The target is Prefoldin subunit 2, with the sequence: MAAKGKGKTQEQIVAGFQELRQQQRAVAGKISELNGDLKEHEIVIDTLKETESSRKCFRMVGGVLVEHTVEGVLPALINHKEQDKVYIKHIHNIGKGLLF

The starting nanobody, numbered sequentially along its chain like the target, is: QVQLQESGGGLVQAGGSLRLSCKASGITFSNFVMTWYRQAPGKERELVALILSSGIIFTVDSVKGRFTISRDNVQNTVYLEMNNLKPEDTAVYYCNAQDYYNGGNYWGQGTQVTVSS

A model of the two together, with the target as the first chain:
Amino acid sequence: MAAKGKGKTQEQIVAGFQELRQQQRAVAGKISELNGDLKEHEIVIDTLKETESSRKCFRMVGGVLVEHTVEGVLPALINHKEQDKVYIKHIHNIGKGLLF
Amino acid sequence: QVQLQESGGGLVQAGGSLRLSCKASGITFSNFVMTWYRQAPGKERELVALILSSGIIFTVDSVKGRFTISRDNVQNTVYLEMNNLKPEDTAVYYCNAQDYYNGGNYWGQGTQVTVSS
Repeated sequence: MAAKGKGKTQEQIVAGFQELRQQQRAVAGKISELNGDLKEHEIVIDTLKETESSRKCFRMVGGVLVEHTVEGVLPALINHKEQDKVYIKHIHNIGKGLLF
Repeated sequence: QVQLQESGGGLVQAGGSLRLSCKASGITFSNFVMTWYRQAPGKERELVALILSSGIIFTVDSVKGRFTISRDNVQNTVYLEMNNLKPEDTAVYYCNAQDYYNGGNYWGQGTQVTVSS
């Protein structure tokens, strides 16, 4: 095999393609997860909007309890949803780059 | 066909505890936001707690530190552990499931919780 002096061996090239395919699957999986998170936050936003806006509620994330009013937590949830949209676009562009 | 079945309600004295269960059939539970509501006689239905598929939880202030929502995605069941129960907790408790992928919205028939003083 004369490829030693010019770079990668046949085995290295095949492994590179397999690694690229795995990265493409990981990107697709991340996009799917973010879309689910986005849609799930839409449900929470709609549910909290049905609740009196001055009503107090408590959000627990990773064992941390934070007191909010319904109207006070909604902007944070809406911002999270918008960040998901932006991140999905960026990850989608990375996935296009992985196709060469 | 999606069905939600609540259980675990009953009569309990103030300061007592109950554990409500809501078992789902006909769905993939991990795609749902699960919510407990309650409705006391003569009052509007109110949010009690919700839990996202990620495990993020919201609870209302009237049940802070007394009620804990949890979910078991293997058993397709959501729970509401109710401690230090008060007469004002007397209500019909309803389980709700909202499918964030397909848009489905499902309700159980409710379970009565009665807290005597």

Every structure and outcome here is a computed prediction, and none comes from an experiment.

The first round makes the CDR2 mutation S54G, which is predicted to be neutral. The serine only grazes target E40, so it has little contact to lose. The glycine variant cannot be placed on the target with confidence, and the starting design remains the reference against which mutations are judged.

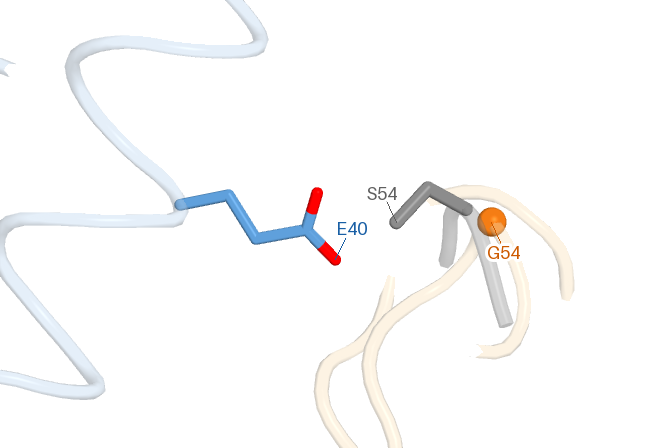
S54G beside target E40, with the old side chain in gray, the new one in orange and target residues in blue. These views use one predicted model apiece and draw its polar contacts as dashes; a bond that most other predictions lack is treated as absent in the text.

With Q98F, in CDR3, predicted binding is weaker. The glutamine rests against I43 on a target helix. A phenylalanine might seem a natural partner for isoleucine, but the variant has no reliable pose, and the rigid ring may not fit where a flexible chain does. Q98 stays.

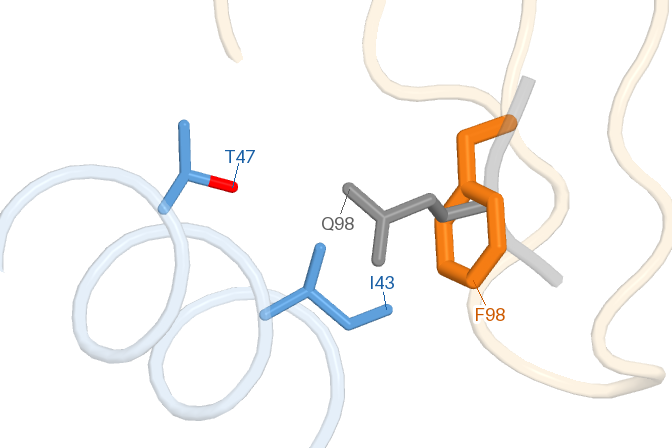
Q98F with target I43 and T47.

Next comes F58K in CDR2, which is predicted to be deleterious. The binder's phenylalanine lies against target V44, R59 and L77, linking helical residues with a strand. Lysine gives up that broad nonpolar face and would bring a positive charge near an arginine. Either could explain the loss, though the variant's own contacts are uncertain.

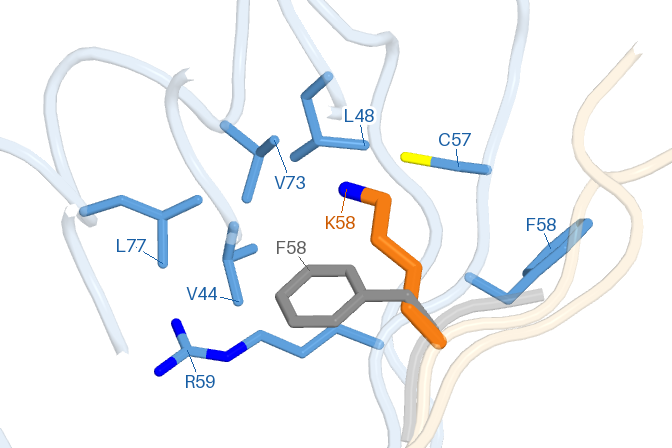
F58K, laid onto the earlier design's pose, with target V44, L48, R59 and L77.

The S53A variant is predicted to bind more weakly. Binder S53, in CDR2, hydrogen-bonds to target E40 through both its backbone and its hydroxyl. Alanine removes the hydroxyl and offers no additional surface in exchange, which plausibly loosens the hold on the glutamate. No dependable pose is available to confirm this, and the serine is kept.

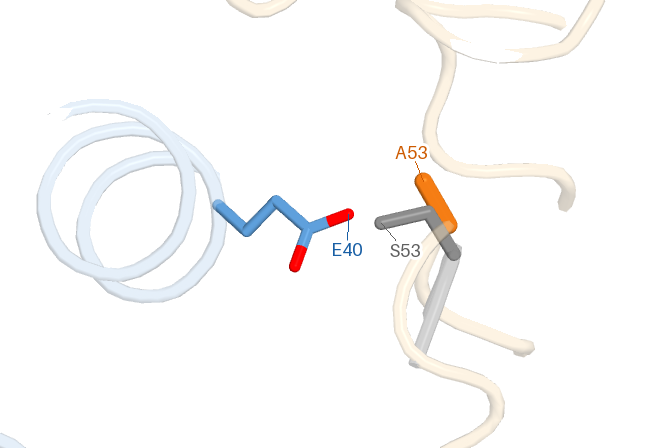
S53A beside target E40.

L50F, also in CDR2, weakens predicted binding. The leucine sits against target T47, and the phenylalanine variant does not settle into a clear binding mode. Both residues are hydrophobic, so the likelier problem is the size and flat shape of the ring.

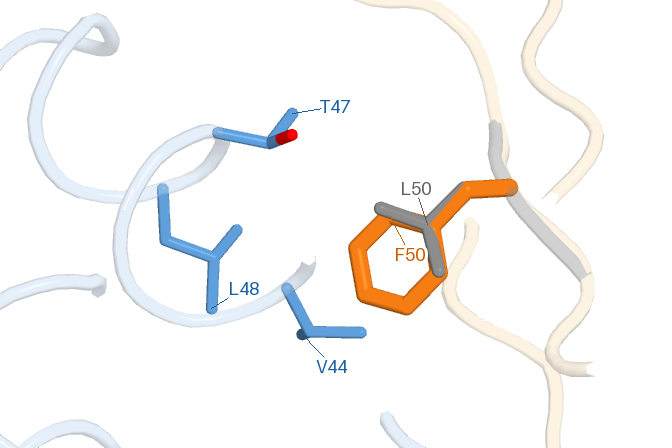
L50F, laid onto the earlier design's pose, with target V44, T47 and L48.

At the same position, L50Y is predicted to be deleterious, again without a trustworthy pose. Tyrosine adds a hydroxyl that could in principle bond to target T47, but it shares phenylalanine's bulk. Together these rounds suggest that the space against the helix suits leucine better than an aromatic ring, and L50 is retained.

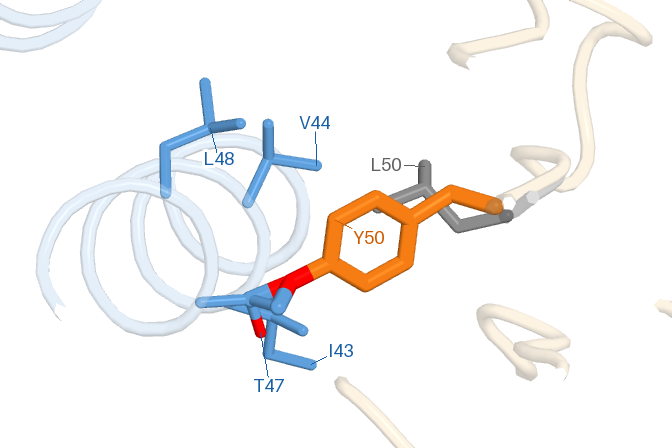
L50Y with target I43, V44, T47 and L48.

Y100S, in CDR3, is predicted to be beneficial. The tyrosine spreads over target G36, K39, E40 and I43, whereas the serine touches just K39 and E40. A small polar group may sit more comfortably beside these charged residues than a large ring does, so a long list of contacts need not mean a good fit. The Y100S design becomes the reference.

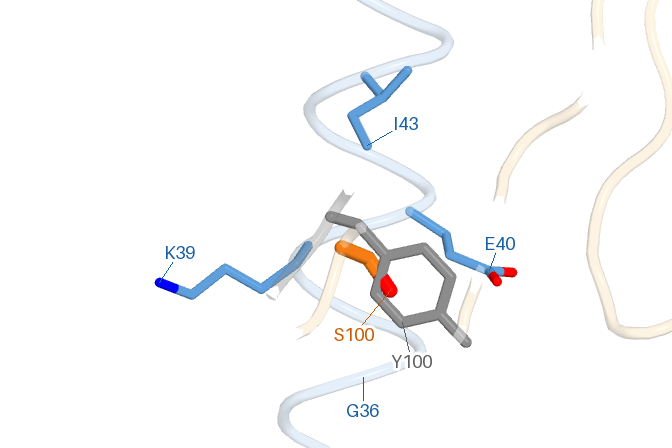
Y100S with target G36, K39, E40 and I43.

Predicted binding is weaker with the CDR2 mutation I57E. The binder's isoleucine forms a backbone-to-backbone hydrogen bond with target M60, the kind of bond that pairs neighboring strands. Glutamate could make it too, yet the variant's placement is uncertain. The side chain may matter indirectly, by supporting the local backbone shape.

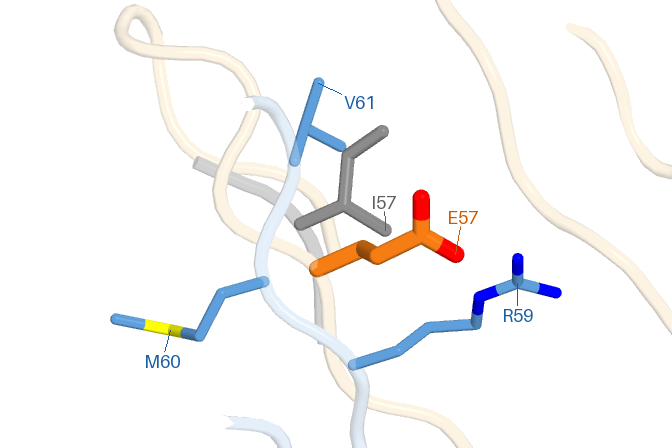
I57E with target R59, M60 and V61.

S100G is predicted to bind more weakly than the reference. Where serine presses against target K39 and E40, glycine merely brushes K39 and I43. Shrinking this position evidently has a limit: glycine leaves no side chain to meet the helix and may also make CDR3 floppier. Serine remains.

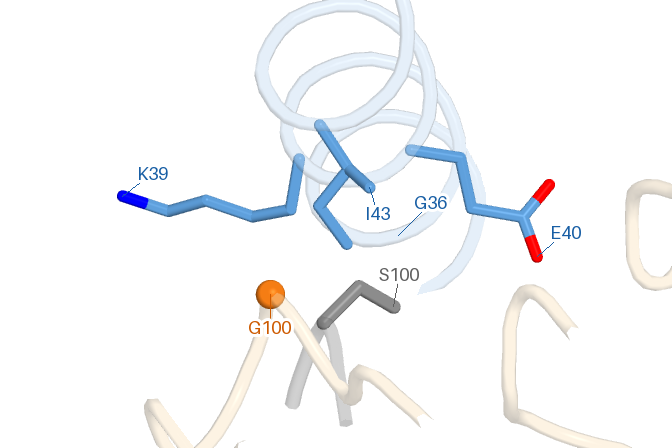
S100G with target G36, K39, E40 and I43.

Returning to binder position 57, I57F is predicted to be deleterious. The variant lacks a well-defined pose, so the backbone bond to target M60 cannot be checked. Since phenylalanine is nonpolar, glutamate's charge cannot be the whole story at this position.

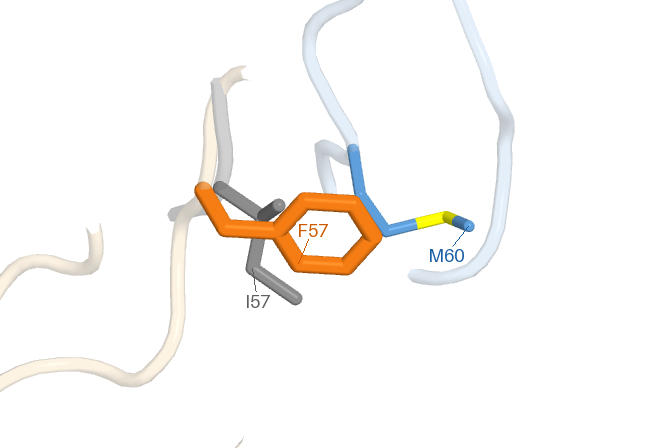
I57F beside target M60.

The CDR3 mutation Y101F leaves predicted binding essentially unchanged. In the current reference the tyrosine has no persistent contact with the target, while the phenylalanine lies against target G36. Neither that contact nor the lost hydroxyl seems to count for much, and the mutation is not carried forward.

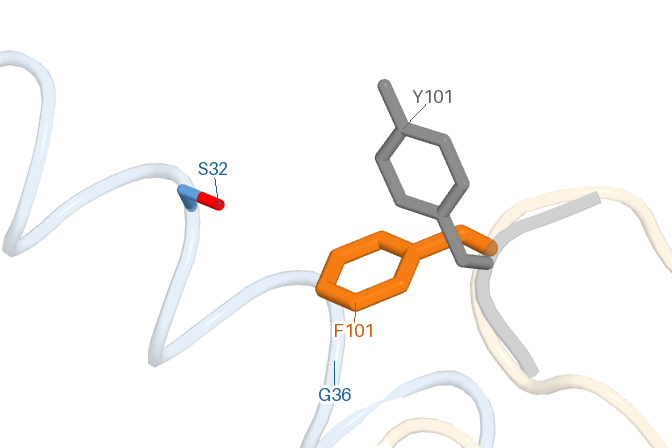
Y101F with target S32 and G36.

With I57Q, predicted binding is weaker. Glutamine resembles glutamate without the charge, and it too leaves the position of the binder in doubt. Neutralizing the side chain is therefore not enough to recover what isoleucine provides next to target M60.

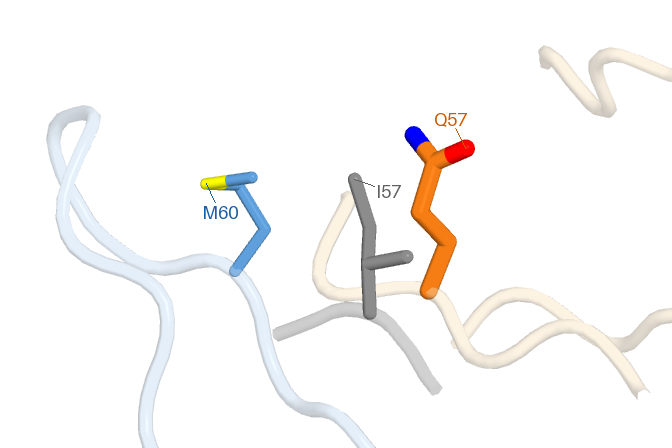
I57Q beside target M60.

I57M is predicted to be deleterious as well, with no convincing pose, although methionine is hydrophobic and close to isoleucine in size. What glutamate, phenylalanine, glutamine and methionine all lack is a branch at the beta carbon, a feature that favors extended strands. A reasonable inference is that I57 holds the binder's backbone in shape for pairing with target M60, and it stays.

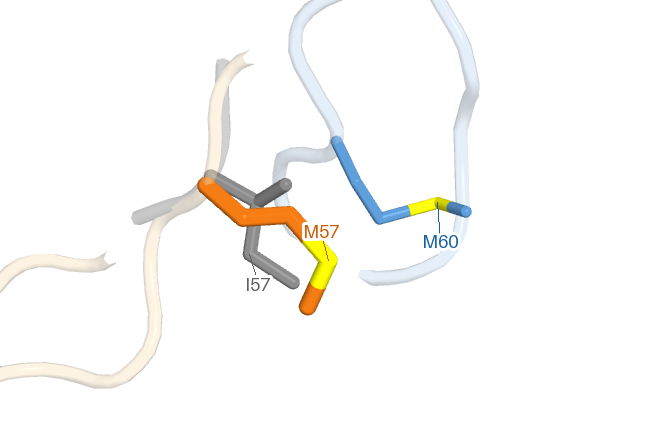
I57M beside target M60.

T59G, in CDR2, makes predicted binding much stronger. Threonine and glycine both form the same backbone-to-backbone hydrogen bond with target F58. The new contacts appear elsewhere: binder K64, in the framework, now lies against target L65 and E67 and forms a salt bridge with E67. Removing the threonine side chain may give this segment the room or flexibility to settle closer to the target's strands. The reference now carries Y100S and T59G.

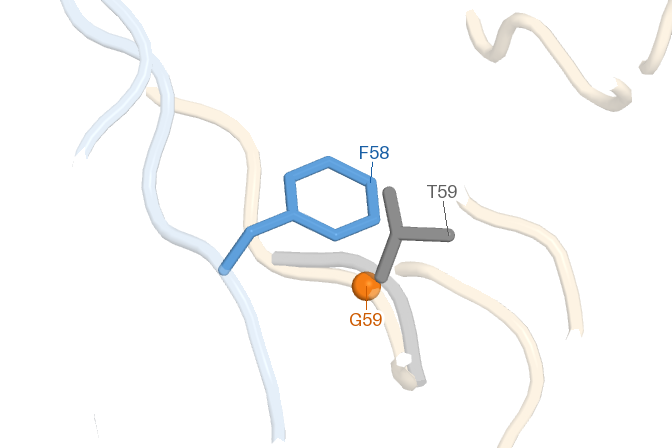
T59G beside target F58.

The L52H variant is predicted to bind far more weakly. This CDR2 leucine nestles against target E40 and V44, and with histidine no credible pose emerges. A rigid, polar ring is probably a poor match for the nonpolar surface of the valine, whatever it might offer the glutamate. The mutation is dropped.

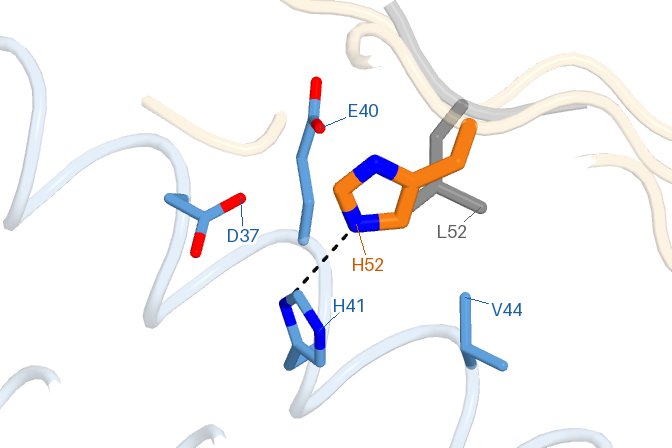
L52H with target D37, E40, H41 and V44.

In CDR1, N31G is predicted to be neutral. Asparagine and glycine each make only glancing contact with target E40, which fits a position at the rim of the interface. The reference keeps N31.

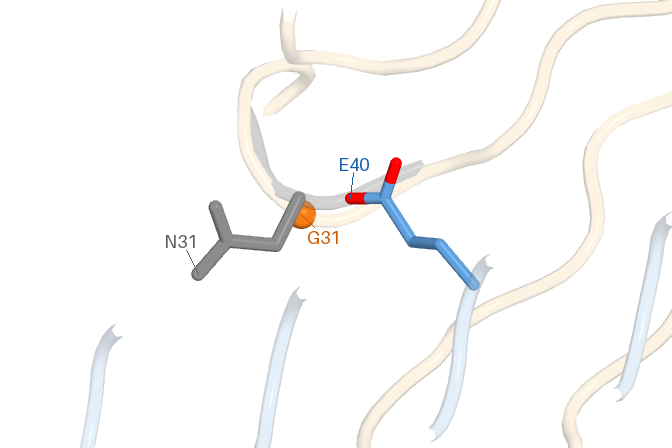
N31G beside target E40.

S53K makes no appreciable difference to predicted binding. Lysine keeps the backbone hydrogen bond to target E40 and replaces the hydroxyl's bond with side-chain packing, though no salt bridge appears. Elsewhere, binder Y37 gains a hydrogen bond to target E50, while binder L50, F58 and S100 lose contact with target V44, L48 and K39, respectively. These gains and losses may cancel. The hydroxyl is thus not indispensable here, and lysine perhaps compensates in a way that alanine could not in the starting design. S53 stays.

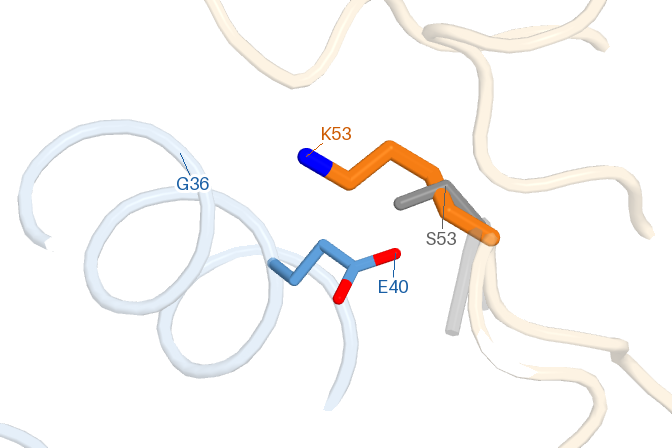
S53K with target G36 and E40.

L52M is predicted to bind more tightly. Methionine preserves the leucine's contacts with target E40 and V44 and also reaches target H41. Unlike histidine it is nonpolar and flexible, which probably lets it follow the helix surface while still covering the valine. The mutation joins the reference.

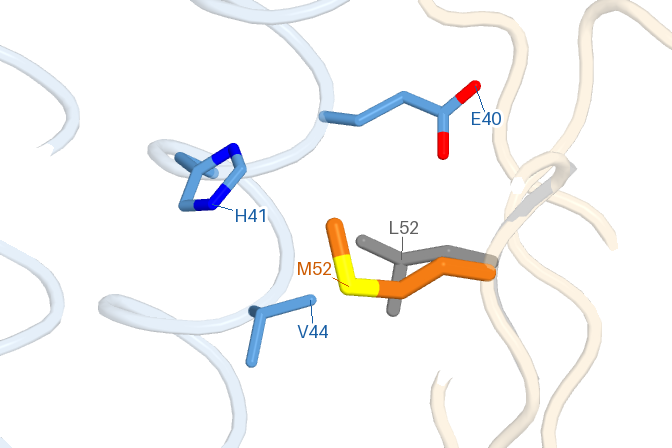
L52M with target E40, H41 and V44.

The CDR3 mutation D99E is predicted to be neutral. Aspartate only skims target I43, and glutamate does the same, so the longer chain finds no new partner. D99 is retained.

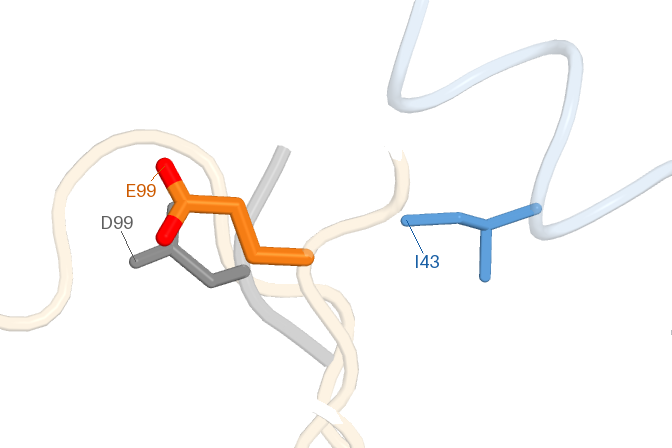
D99E beside target I43.

The best design overall combines L52M, T59G and Y100S. It has a confidently modelled interface and is predicted to bind much more tightly than the starting nanobody.

Its sequence is: QVQLQESGGGLVQAGGSLRLSCKASGITFSNFVMTWYRQAPGKERELVALIMSSGIIFGVDSVKGRFTISRDNVQNTVYLEMNNLKPEDTAVYYCNAQDSYNGGNYWGQGTQVTVSS

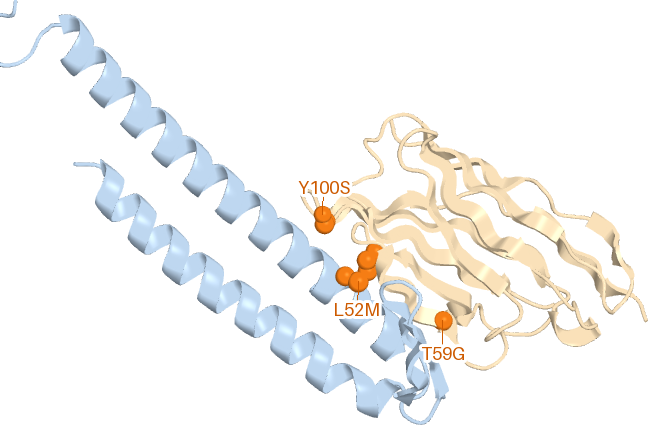
The whole final complex, with the target in pale blue, the binder in pale orange and the side chains that differ from the start as orange spheres.

The predictions favor a binder that engages both the target's helix from G36 to L48 and its neighboring strands. Against the helix, they favor nonpolar side chains of the right shape: leucine at binder position 50 for target V44 and T47, and methionine at 52 for target E40, H41 and V44. Binder F58 supplies an aromatic face between helices and strand, meeting target V44, L48, R59 and L77. Position 53 needs a side chain that engages target E40, with serine and lysine performing alike. In CDR3, a small polar serine at 100 suits target K39 and E40, and glutamine at 98 is preferred to phenylalanine beside target I43.

Along the strands, the modelled interface rests on backbone pairing of binder I57, G59 and D61 with target M60, F58 and K56, respectively. Isoleucine is favored at 57 and glycine at 59, the latter accompanied by a salt bridge from binder K64 to target E67. Binder E46 and D61 also form salt bridges with target R55, although no round tests them.

The predictions argue against aromatic rings at binder positions 50 and 98, histidine at 52, alanine at 53, lysine at 58, tyrosine or glycine at 100, and every replacement tried for I57. The mutations tried at the peripheral binder positions 31, 54, 99 and 101 make little predicted difference.